Reshaping a small helical binder against a DUF4391 domain: questions and answers

What is the target, and how does the starting design sit on it? The target is a DUF4391 domain-containing protein from Campylobacterota. The binder is a 74-residue minibinder, and both chains are numbered sequentially from their first residue.

Target sequence: MTNFTLPKNSEVNKFIPKQTFIKKISNGKTIFSDIEKITWAYKLSTKTINIPSTNIVEEIHIFDIVLKSKKIPQKALEEIKKLIPYPILFNIKHQDSYCFGISLLNEQKYYFSEWNEDIKFNFIDTNLEKVYQNIIKLFLRNIESITDVSIDFNDTIQLDNKITILTKDIELITKKRDKEKQFNKKTQLNQKLKILQKELKTLINSN

Starting binder sequence: GLTEKEQEEVMEDVLKDYSDENGKAVDIEPADIKELEEIYKKEAKKQGAYDEKELYKEFLKFMLELQKLMKKNN

Co-folded model of the target and the binder:
Amino acid sequence: MTNFTLPKNSEVNKFIPKQTFIKKISNGKTIFSDIEKITWAYKLSTKTINIPSTNIVEEIHIFDIVLKSKKIPQKALEEIKKLIPYPILFNIKHQDSYCFGISLLNEQKYYFSEWNEDIKFNFIDTNLEKVYQNIIKLFLRNIESITDVSIDFNDTIQLDNKITILTKDIELITKKRDKEKQFNKKTQLNQKLKILQKELKTLINSN
Amino acid sequence: GLTEKEQEEVMEDVLKDYSDENGKAVDIEPADIKELEEIYKKEAKKQGAYDEKELYKEFLKFMLELQKLMKKNN
């Protein structure tokens, strides 16, 4: 599960000293303190895997990140991504445990797998932008059971975001309702909750 | 270790090959090399055995690829 099915020509397998990033980042030593080792594992490009690039996704990289603890150093990964303008799939390791991380290309939104989650990455498609999209889709939890491949990528991301936001709002309103002792306010919270729950149901059922 | 003369010869060869492959002159910033070389060599030797010349050549190629990857954004 930690091995990727990729051509030998795409292997880099070179150690990247943490200092490479730390020296370019304010407070970098503290931010990278939980990272033990960074390895540039793979470079996915037209030359290395014979899949055409696009102007949006020219290359995809895979970094192995060995941690000192099971705490994901999201700030460090964000700083690496600011310095490298290509998609990076993070293969995160601690002892015998592993998980994966990836971000949207131009955003600070990160997706992480569960620890030891069995993800089967597929790096084959007509172009690297689709390969990148296929990787991201494996991290979208709200979509797996609701939609298939019929909606475009941007709509898929927006749908996942909207479901996430609605689910969080419903949880917050539910907690407020359960703690509210005044009948009138509790009734108002119930009405708001009903509206949000109907909106969520409509969103899920229309896909 | 490699003498300074040997290092200069390896660097000239690596820079020439890389520039020819990329169709333009390419250089490595000297300050970046000195700060990272010892760290890289120490860690690379822990991962496996390389002769000193091959290790230095691999380090220089890696520095060039890192510079290209990072776009020098500060």
């Amino acid at each position: 599960m930690t091995n990727f099915t990729l051509p030998k020509n795409s292997e880099v397998n070179k150690f990247i000293p943490k200092q490479t990033f730390i020296k370019k980042i304010s407070n970098g030593k503290t931010i990278f303190s939980d990272i033990e080792k960074i390895t540039w594992a793979y470079k996915l490009s037209t030359k290395t895997i014979n899949i055409p690039s696009t102007n949006i996704v020219e290359e995809i990289h895979i970094f192995d990140i060995v941690l000192k603890s099971k705490k994901i150093p999201q700030k460090a990964l964000e700083e690496i991504k600011k310095l490298i303008p290509y998609p990076i799939l993070f293969n995160i390791k601690h002892q015998d445990s592993y998980c994966f991380g990836i971000s949207l290309l131009n955003e600070q939104k990160y997706y992480f797998s569960e620890w030891n989650e069995d993800i089967k990455f597929n790096f084959i498609d007509t172009n690297l932008e689709k390969v990148y999209q296929n990787i991201i889709k494996l991290f979208l939890r709200n979509i797996e059971s609701i939609t298939d491949v019929s909606i475009d990528f941007n709509d898929t991301i927006q749908l996942d975001n909207k479901i996430t936001i609605l689910t969080k709002d419903i949880e917050l309103i539910t907690k407020k309702r359960d703690k509210e002792k005044q009948f009138n306010k509790k009734t108002q919270l119930n009405q708001k909750l009903k509206i949000l729950q109907k909106e969520l149901k409509t969103l899920i059922n229309s896909n | 270790g490699l003498t300074e003369k040997e290092q200069e010869e390896v660097m000239e060869d690596v820079l020439k090959d890389y520039s020819d492959e990329n169709g333009k002159a390419v250089d490595i910033e000297p300050a970046d090399i000195k700060e990272l070389e010892e760290i890289y060599k120490k860690e690379a030797k822990k991962q496996g055995a390389y002769d000193e010349k091959e290790l230095y050549k691999e380090f220089l190629k890696f520095m060039l690829e890192l510079q290209k990857l990072m776009k020098k954004n500060n």

The binder lays its second and third helices across a patch of target strands, a helix and loops. On helix 2 and the loop before it, binder Asp32 and Glu35 form salt bridges with target Lys23, and binder Glu43 pairs with target Lys37. Binder Leu36 and Ile39 cover target Phe15, Pro17 and Gln19. On helix 3, binder Glu58 pairs with target Lys14, while Phe62, Glu65, Leu66, Leu69 and Met70 line a largely greasy surface that includes target Trp40. Structures and binding effects alike are computer predictions, not laboratory measurements, so whether any of these designs really binds is unknown. Each step below is compared with the baseline, the best design so far.

What happens when glutamate 58 to phenylalanine is combined with lysine 71 to leucine? Both residues are on helix 3. Glu58 forms a salt bridge with target Lys14, while Lys71 has no steady target contact.

Result: The pair ranks far lower than the baseline, which stays as it was. The model cannot place the altered binder with confidence, so there are no new contacts to read. Phenylalanine has no charge to offer target Lys14, a likely part of the problem, but this step cannot separate the two replacements.

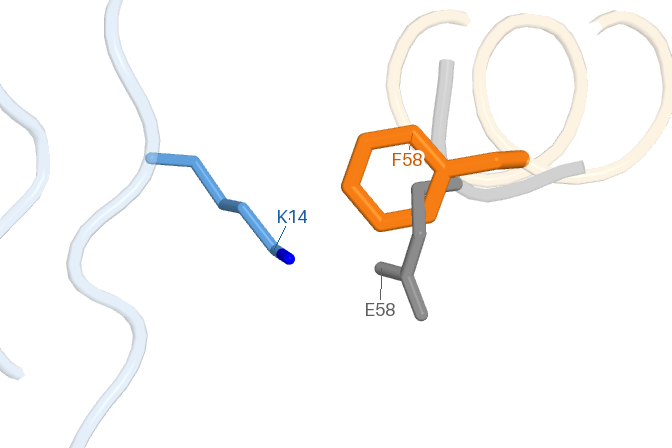
Glutamate 58 to phenylalanine near target Lys14, with the old side chain gray, the new one orange and the target blue. Each close-up shows one of several predicted models, with close polar atoms joined by dashes; the text goes by what most predictions agree on, which may be fewer bonds.

What if aspartate 32 to asparagine is joined by phenylalanine 62 to lysine? Asp32, in the loop before helix 2, pairs with target Lys23. Phe62, on helix 3, packs against target Lys14, Phe15, Ile16 and Trp40.

Result: Predicted affinity falls sharply, and the baseline is kept. Again no reliable placement emerges. One replacement removes a negative charge facing a lysine and the other puts a positive charge beside target Lys14, so poorer charge matching is a reasonable inference, though the blame cannot be divided.

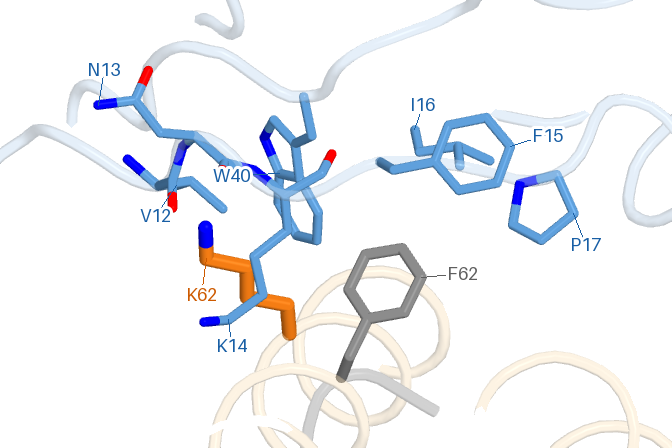
Phenylalanine 62 to lysine, laid onto the earlier design's pose, near target Lys14, Phe15, Ile16 and Trp40.

What does lysine 71 to tyrosine do on its own? Lys71 sits near the end of helix 3 and makes no steady contact with the target.

Result: The score barely moves, and the baseline stays. Tyr71 now hydrogen-bonds to target Lys24 and packs against it, and binder Leu69 picks up target Phe63. These additions bring no predicted gain, a reminder that extra contacts do not guarantee a better design.

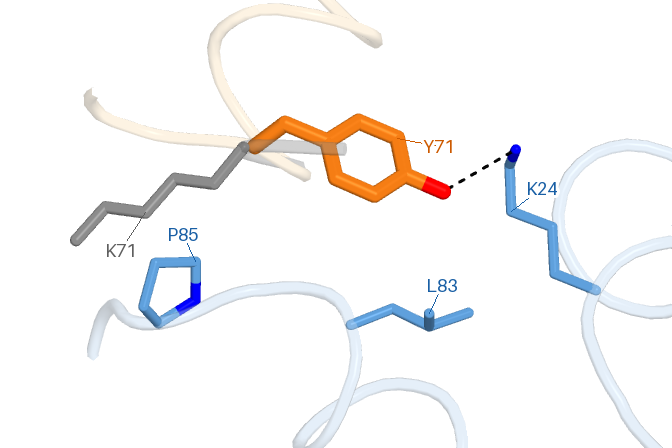
Lysine 71 to tyrosine, with target Lys24, Leu83 and Pro85.

How does the design respond to tyrosine 40 to phenylalanine together with methionine 70 to proline? Tyr40, on helix 2, only grazes target Phe15. Met70, on helix 3, nestles among target Thr20, Phe21, Lys24 and Leu83.

Result: This version is inferior by a wide margin, and the baseline is retained. The model gives no trustworthy interface for it. Proline is smaller than methionine and fits poorly within helices, so the change at 70 may well matter, but the two replacements were not tested apart.

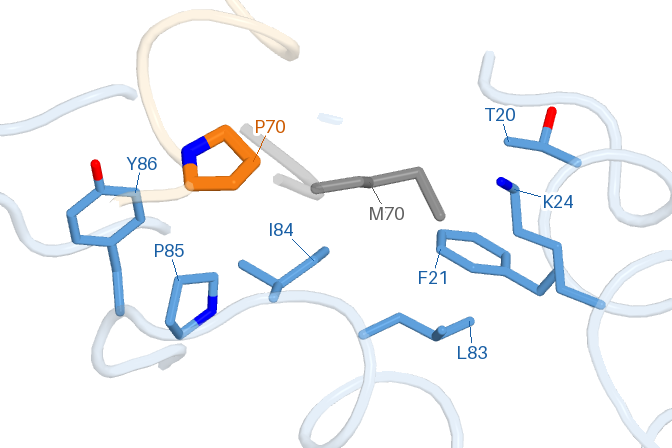
Methionine 70 to proline, laid onto the earlier design's pose, near target Thr20, Phe21, Lys24 and Leu83.

What follows from leucine 69 to methionine with lysine 71 to valine? Leu69, on helix 3, packs against target Trp40, His61, Ile84 and Tyr86. Lys71 still has no steady partner on the target.

Result: The prediction is essentially level, so the baseline does not change. Met69 keeps all four of the old contacts and adds target Phe63, while Val71 touches nothing steadily. Methionine is about as greasy as leucine, which probably explains why the surface accepts it.

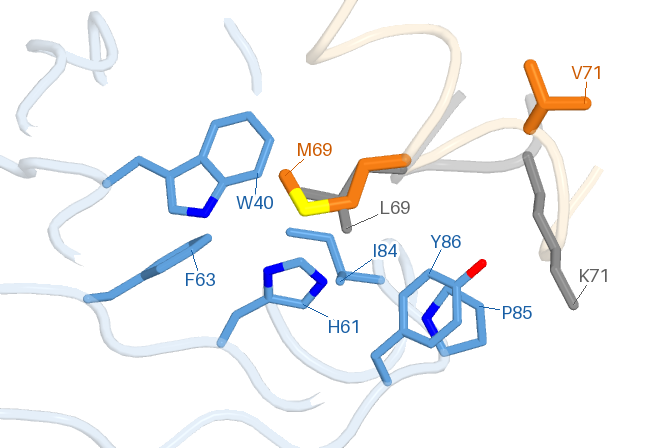
Leucine 69 to methionine and lysine 71 to valine, near target Trp40, His61, Phe63, Ile84 and Tyr86.

And leucine 69 to isoleucine, as a single replacement? The starting point is the same leucine, resting on target Trp40, His61, Ile84 and Tyr86.

Result: Again there is no meaningful difference, and the baseline holds. Ile69 keeps target Trp40, Ile84 and Tyr86 but loses His61. Elsewhere, a backbone-to-backbone hydrogen bond appears between binder Lys71 and target Leu83. The similar size and greasiness of the two side chains likely account for the small effect.

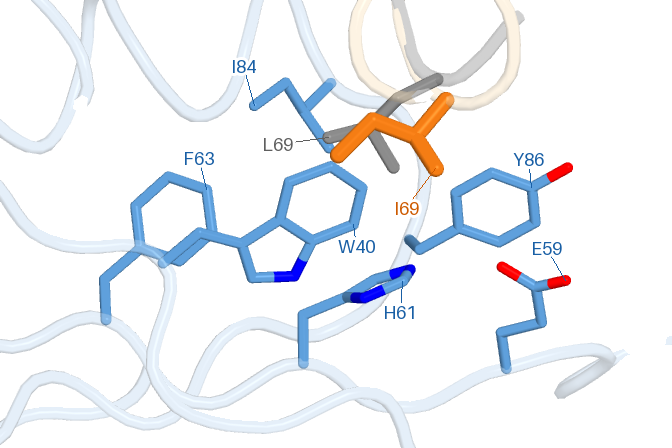
Leucine 69 to isoleucine, with target Trp40, His61, Ile84 and Tyr86.

What does glutamate 58 to phenylalanine do without any other replacement? In the baseline, Glu58 still forms its salt bridge with target Lys14.

Result: It is expected to hurt badly, and the baseline remains. No dependable pose is found. Since nothing else changed, this replacement is enough by itself to cause a large predicted loss. The likeliest reason is that a neutral aromatic ring cannot replace a negative charge opposite a lysine.

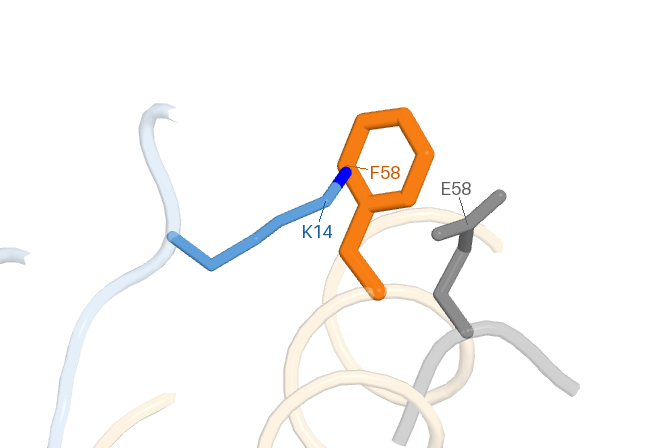
Glutamate 58 to phenylalanine as a single replacement, beside target Lys14.

What if methionine 70 to alanine is the only change? Met70 reaches target Thr20, Phe21, Lys24 and Leu83 from helix 3.

Result: The design ranks far lower, and the baseline is unchanged. The model no longer settles on a confident arrangement. Alanine is much smaller, so it probably leaves unfilled the space that methionine occupies, and here the loss can be assigned to this position.

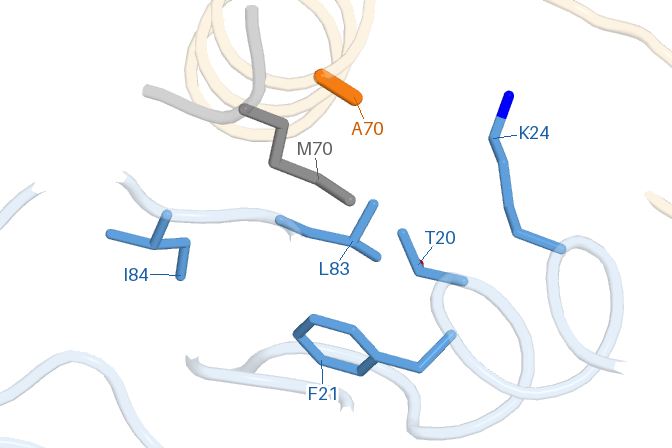
Methionine 70 to alanine, near target Thr20, Phe21, Lys24 and Leu83.

What comes of lysine 45 to arginine with tyrosine 50 to threonine? Lys45 is on helix 2 and Tyr50 is in the loop after it. Neither has a steady contact with the target.

Result: This version is superior by the score, and both replacements are carried into a new baseline. Arg45 and Thr50 do not touch the target either. Elsewhere, binder Leu36 gains target Thr20 and Leu69 gains Phe63, while Leu66 loses Trp40. These modest shifts do not clearly explain the gain, nor do they show which replacement matters.

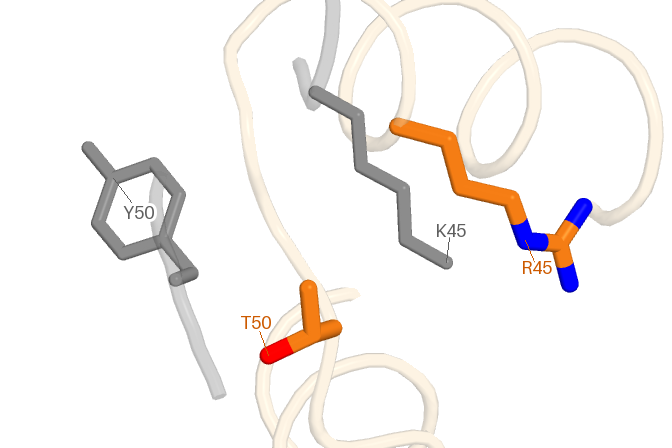
Lysine 45 to arginine and tyrosine 50 to threonine, with no target residue close enough to be drawn.

How does the new baseline take aspartate 32 to glutamate, glutamate 43 to aspartate and leucine 66 to glycine? Asp32 lies against target Lys23. Glu43 packs on target Phe15 and pairs with Lys37. Leu66, on helix 3, covers target Ile16 and Thr20.

Result: A large predicted loss follows, and the baseline stands. No confident interface is produced. The two acidic replacements keep their charge and alter only length, whereas glycine removes a whole greasy side chain. That makes position 66 a plausible source of trouble, but not a proven one.

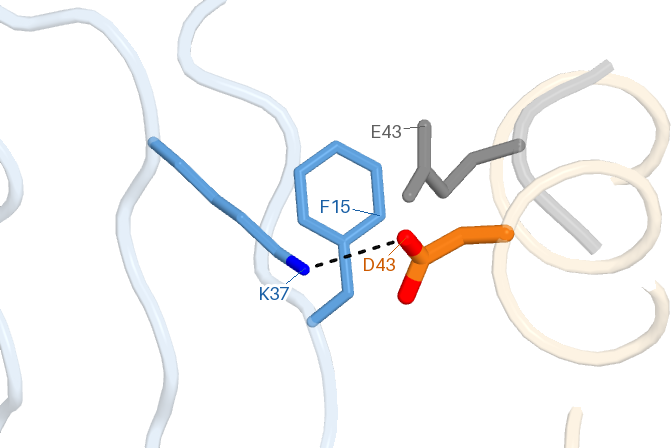
Glutamate 43 to aspartate, with target Phe15 and Lys37.

What if glutamate 35 to asparagine, glutamate 43 to lysine and leucine 66 to threonine are made together? Glu35 packs on target Lys23 and forms a salt bridge with it. Glu43 does the same kind of job at target Lys37 while also touching Phe15, and Leu66 rests on target Ile16 and Thr20.

Result: Predicted affinity drops heavily, so the baseline is kept. The pose is too uncertain to interpret. Lysine at 43 would set like charges near each other at target Lys37, a probable handicap, although the three effects remain tangled.

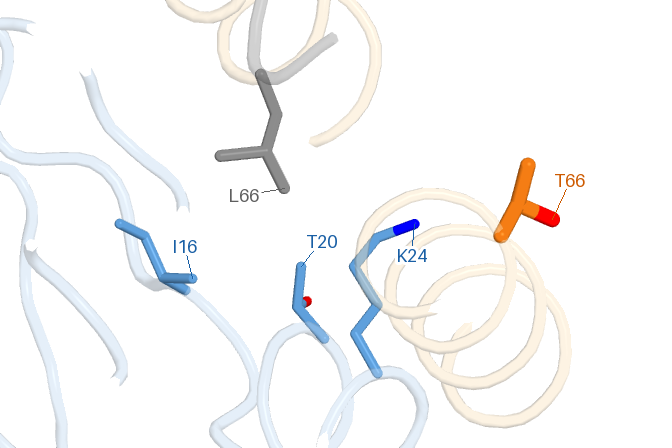
Leucine 66 to threonine, laid onto the earlier design's pose, near target Ile16, Thr20 and Lys24.

What is the effect of isoleucine 39 to phenylalanine, leucine 66 to phenylalanine and leucine 69 to methionine? Ile39 packs on target Phe15, Pro17 and Gln19, and Leu66 on Ile16 and Thr20. Leu69 covers target Trp40, His61, Phe63, Ile84 and Tyr86.

Result: The trio ranks lower, and the baseline does not move. Phe39 loses target Gln19, while Phe66 and Met69 keep their predecessors' contacts. Binder Glu65 gains a salt bridge with target Lys43, but Glu43 loses the one with Lys37, Asp32 no longer packs on Lys23, and Phe62 leaves Phe15. The two bulkier aromatic rings may disturb their surroundings, though neither is isolated.

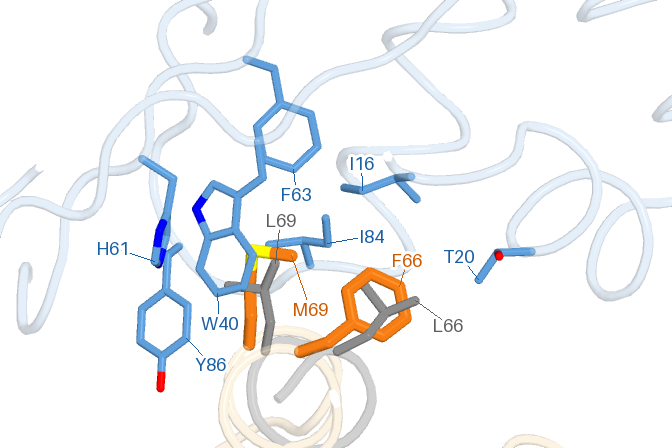
Leucine 66 to phenylalanine and leucine 69 to methionine, near target Ile16, Thr20, Trp40, His61 and Tyr86.

What does phenylalanine 62 to leucine do by itself? Phe62 now packs on target Lys14, Phe15, Ile16 and Pro17.

Result: It is a predicted gain, and leucine 62 joins the baseline. Leu62 keeps only target Lys14 and Ile16. Around it, binder Leu66 gains target Trp40 but loses Thr20, Leu69 loses Phe63, and binder Lys72 forms a salt bridge with target Glu58 and packs on Tyr86. Perhaps the smaller side chain lets its neighbors settle better.

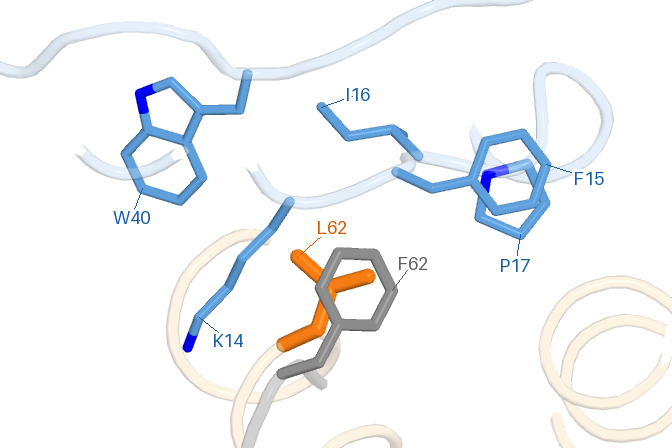
Phenylalanine 62 to leucine, with target Lys14, Phe15, Ile16, Pro17 and Trp40.

Where do aspartate 32 to serine and leucine 66 to phenylalanine lead? Asp32 packs on target Lys23, and Leu66 on target Ile16 and Trp40.

Result: The combination is inferior by the score, and the baseline stays. Ser32 hardly meets target Lys23. Phe66 touches more than leucine did, adding target Thr20, Phe21 and Ile84, yet binder Lys72 loses its salt bridge with target Glu58. Serine's missing negative charge may count against it next to a lysine, but the two replacements share the outcome.

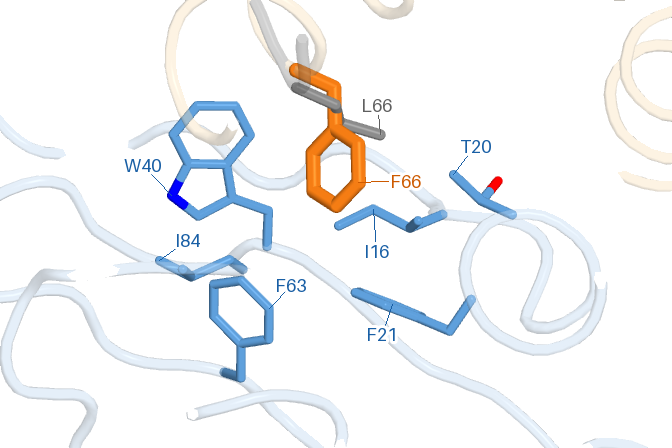
Leucine 66 to phenylalanine, near target Ile16, Thr20, Phe21, Trp40 and Ile84.

What happens with glutamate 35 to leucine and glutamate 43 to alanine? Glu35 holds target Lys23 through packing and a salt bridge, and Glu43 holds Lys37 in the same way while touching Phe15.

Result: The pair is expected to hurt severely, leaving the baseline in place. Leu35 now packs on target Gln19, and Ala43 has no steady contact. Nearby, binder Leu36 loses target Gln19 and Thr20, and Ile39 loses Phe15. Giving up two negative charges that face lysines is the likely common cause.

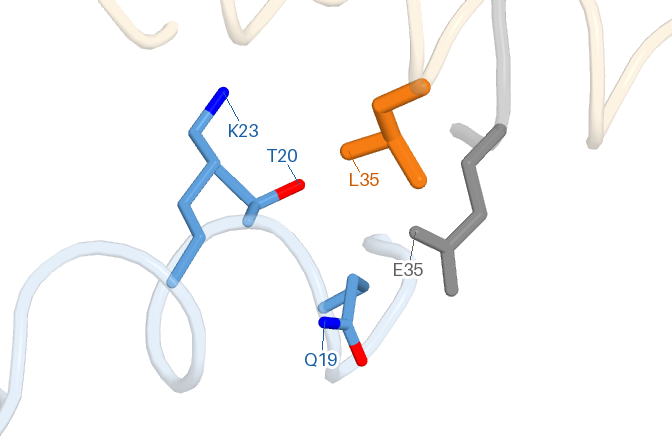
Glutamate 35 to leucine, with target Gln19, Thr20 and Lys23.

What about tyrosine 18 to tryptophan, lysine 41 to alanine and leucine 69 to methionine? Tyr18, on helix 1, and Lys41, on helix 2, have no steady target contacts. Leu69 packs on target Trp40, His61, Ile84 and Tyr86.

Result: The three together rank higher and become the baseline. Trp18 and Ala41 still do not touch the target, and Met69 keeps the same four neighbors. Binder Tyr40 gains target Pro17, while Glu35 stops packing on Lys23 and Leu66 loses Trp40. The contacts leave the improvement largely unexplained, and no single replacement can claim it.

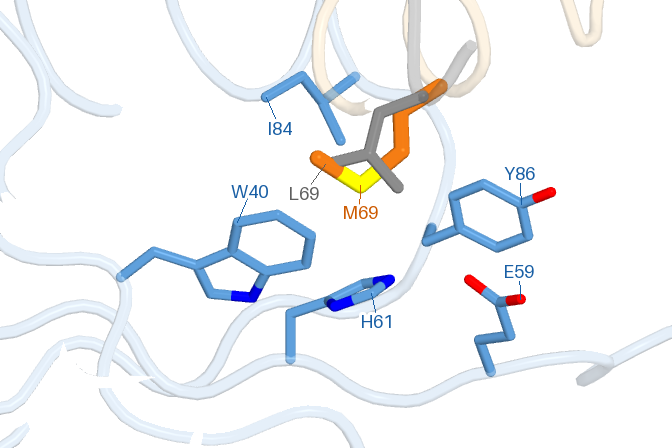
Leucine 69 to methionine, with target Trp40, His61, Ile84 and Tyr86.

How do glutamate 35 to isoleucine, leucine 66 to tyrosine and methionine 69 to arginine fare? Glu35 keeps its salt bridge with target Lys23, Leu66 packs on Ile16, and Met69 on Trp40, His61, Ile84 and Tyr86.

Result: There is a steep predicted loss, and the baseline survives. The model offers no firm pose. Isoleucine removes a useful charge, and arginine brings one into a mostly greasy, aromatic area; either could contribute, but the step does not tell them apart.

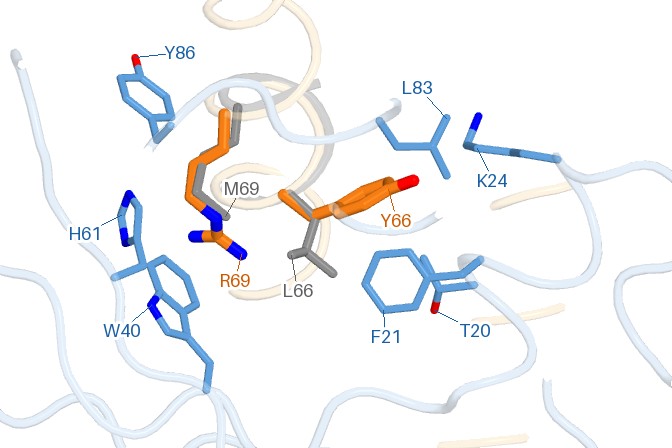
Methionine 69 to arginine and leucine 66 to tyrosine, laid onto the earlier design's pose, near target Trp40, His61, Leu83 and Tyr86.

What do leucine 62 to phenylalanine, methionine 69 to leucine and methionine 70 to tryptophan do together? Leu62 packs on target Lys14, Ile16 and Trp40. Met69 covers Trp40, His61, Ile84 and Tyr86, and Met70 covers Phe21, Lys24 and Leu83.

Result: Predicted affinity falls a long way, and the baseline remains. Phe62 swaps target Trp40 for Phe15 and Pro17, Leu69 adds Phe63, and Trp70 trades Phe21 and Leu83 for Thr20 and Ile84. The binder's Glu58 salt bridge with target Lys14 disappears, as does the one between binder Lys72 and target Glu58. Tryptophan's bulk may be hard to fit at 70, but the cause is not isolated.

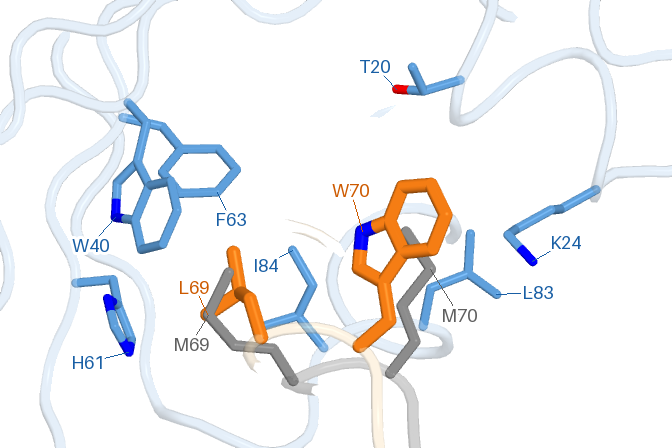
Methionine 69 to leucine and methionine 70 to tryptophan, near target Thr20, Lys24, Trp40, His61, Leu83 and Ile84.

Which design is best overall? It is the baseline carrying tryptophan 18, alanine 41, arginine 45, threonine 50, leucine 62 and methionine 69. It ranks far above the starting design, and its interface is predicted with confidence.

Final binder sequence: GLTEKEQEEVMEDVLKDWSDENGKAVDIEPADIKELEEIYAKEARKQGATDEKELYKEFLKLMLELQKMMKKNN

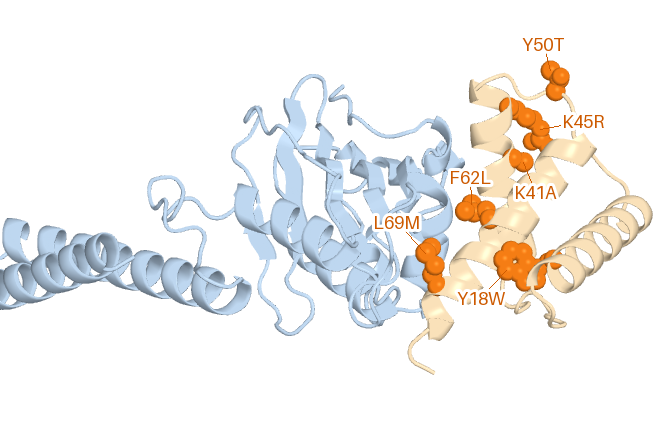
The whole final complex, with the target pale blue, the binder pale orange and the side chains that differ from the start shown as orange spheres.

What does this target want from a binder? The predictions favor negative charges facing its lysines. Glutamate 58 opposite target Lys14 has the clearest support, since phenylalanine there is costly by itself. Aspartate 32 and glutamate 35 at target Lys23, and glutamate 43 at Lys37, fit the same pattern, but their replacements were tested only in combinations.

Helix 3 also needs well-sized greasy side chains. Methionine suits position 70, where alanine alone brings a large predicted loss; proline and tryptophan appear only in losing combinations. At 62, leucine is favored over phenylalanine. Position 69 accepts leucine, isoleucine or methionine with little change, while arginine appears only in a losing combination. Leucine is the safe choice at 66, since glycine, threonine, phenylalanine and tyrosine all occur in losing groups, though none was tried alone. On helix 2, leucine 36 and isoleucine 39 supply further greasy contact; the first was never varied, and the second only within a losing group.

What is best avoided, then, is removing acids that face lysines, hollowing out position 70, or judging a replacement by its number of contacts. Position 71 seems tolerant of tyrosine, and of valine alongside methionine 69. Finally, replacements away from the interface, at 18, 41, 45 and 50, belong to groups with predicted gains, so such positions deserve testing even when the contacts cannot say why.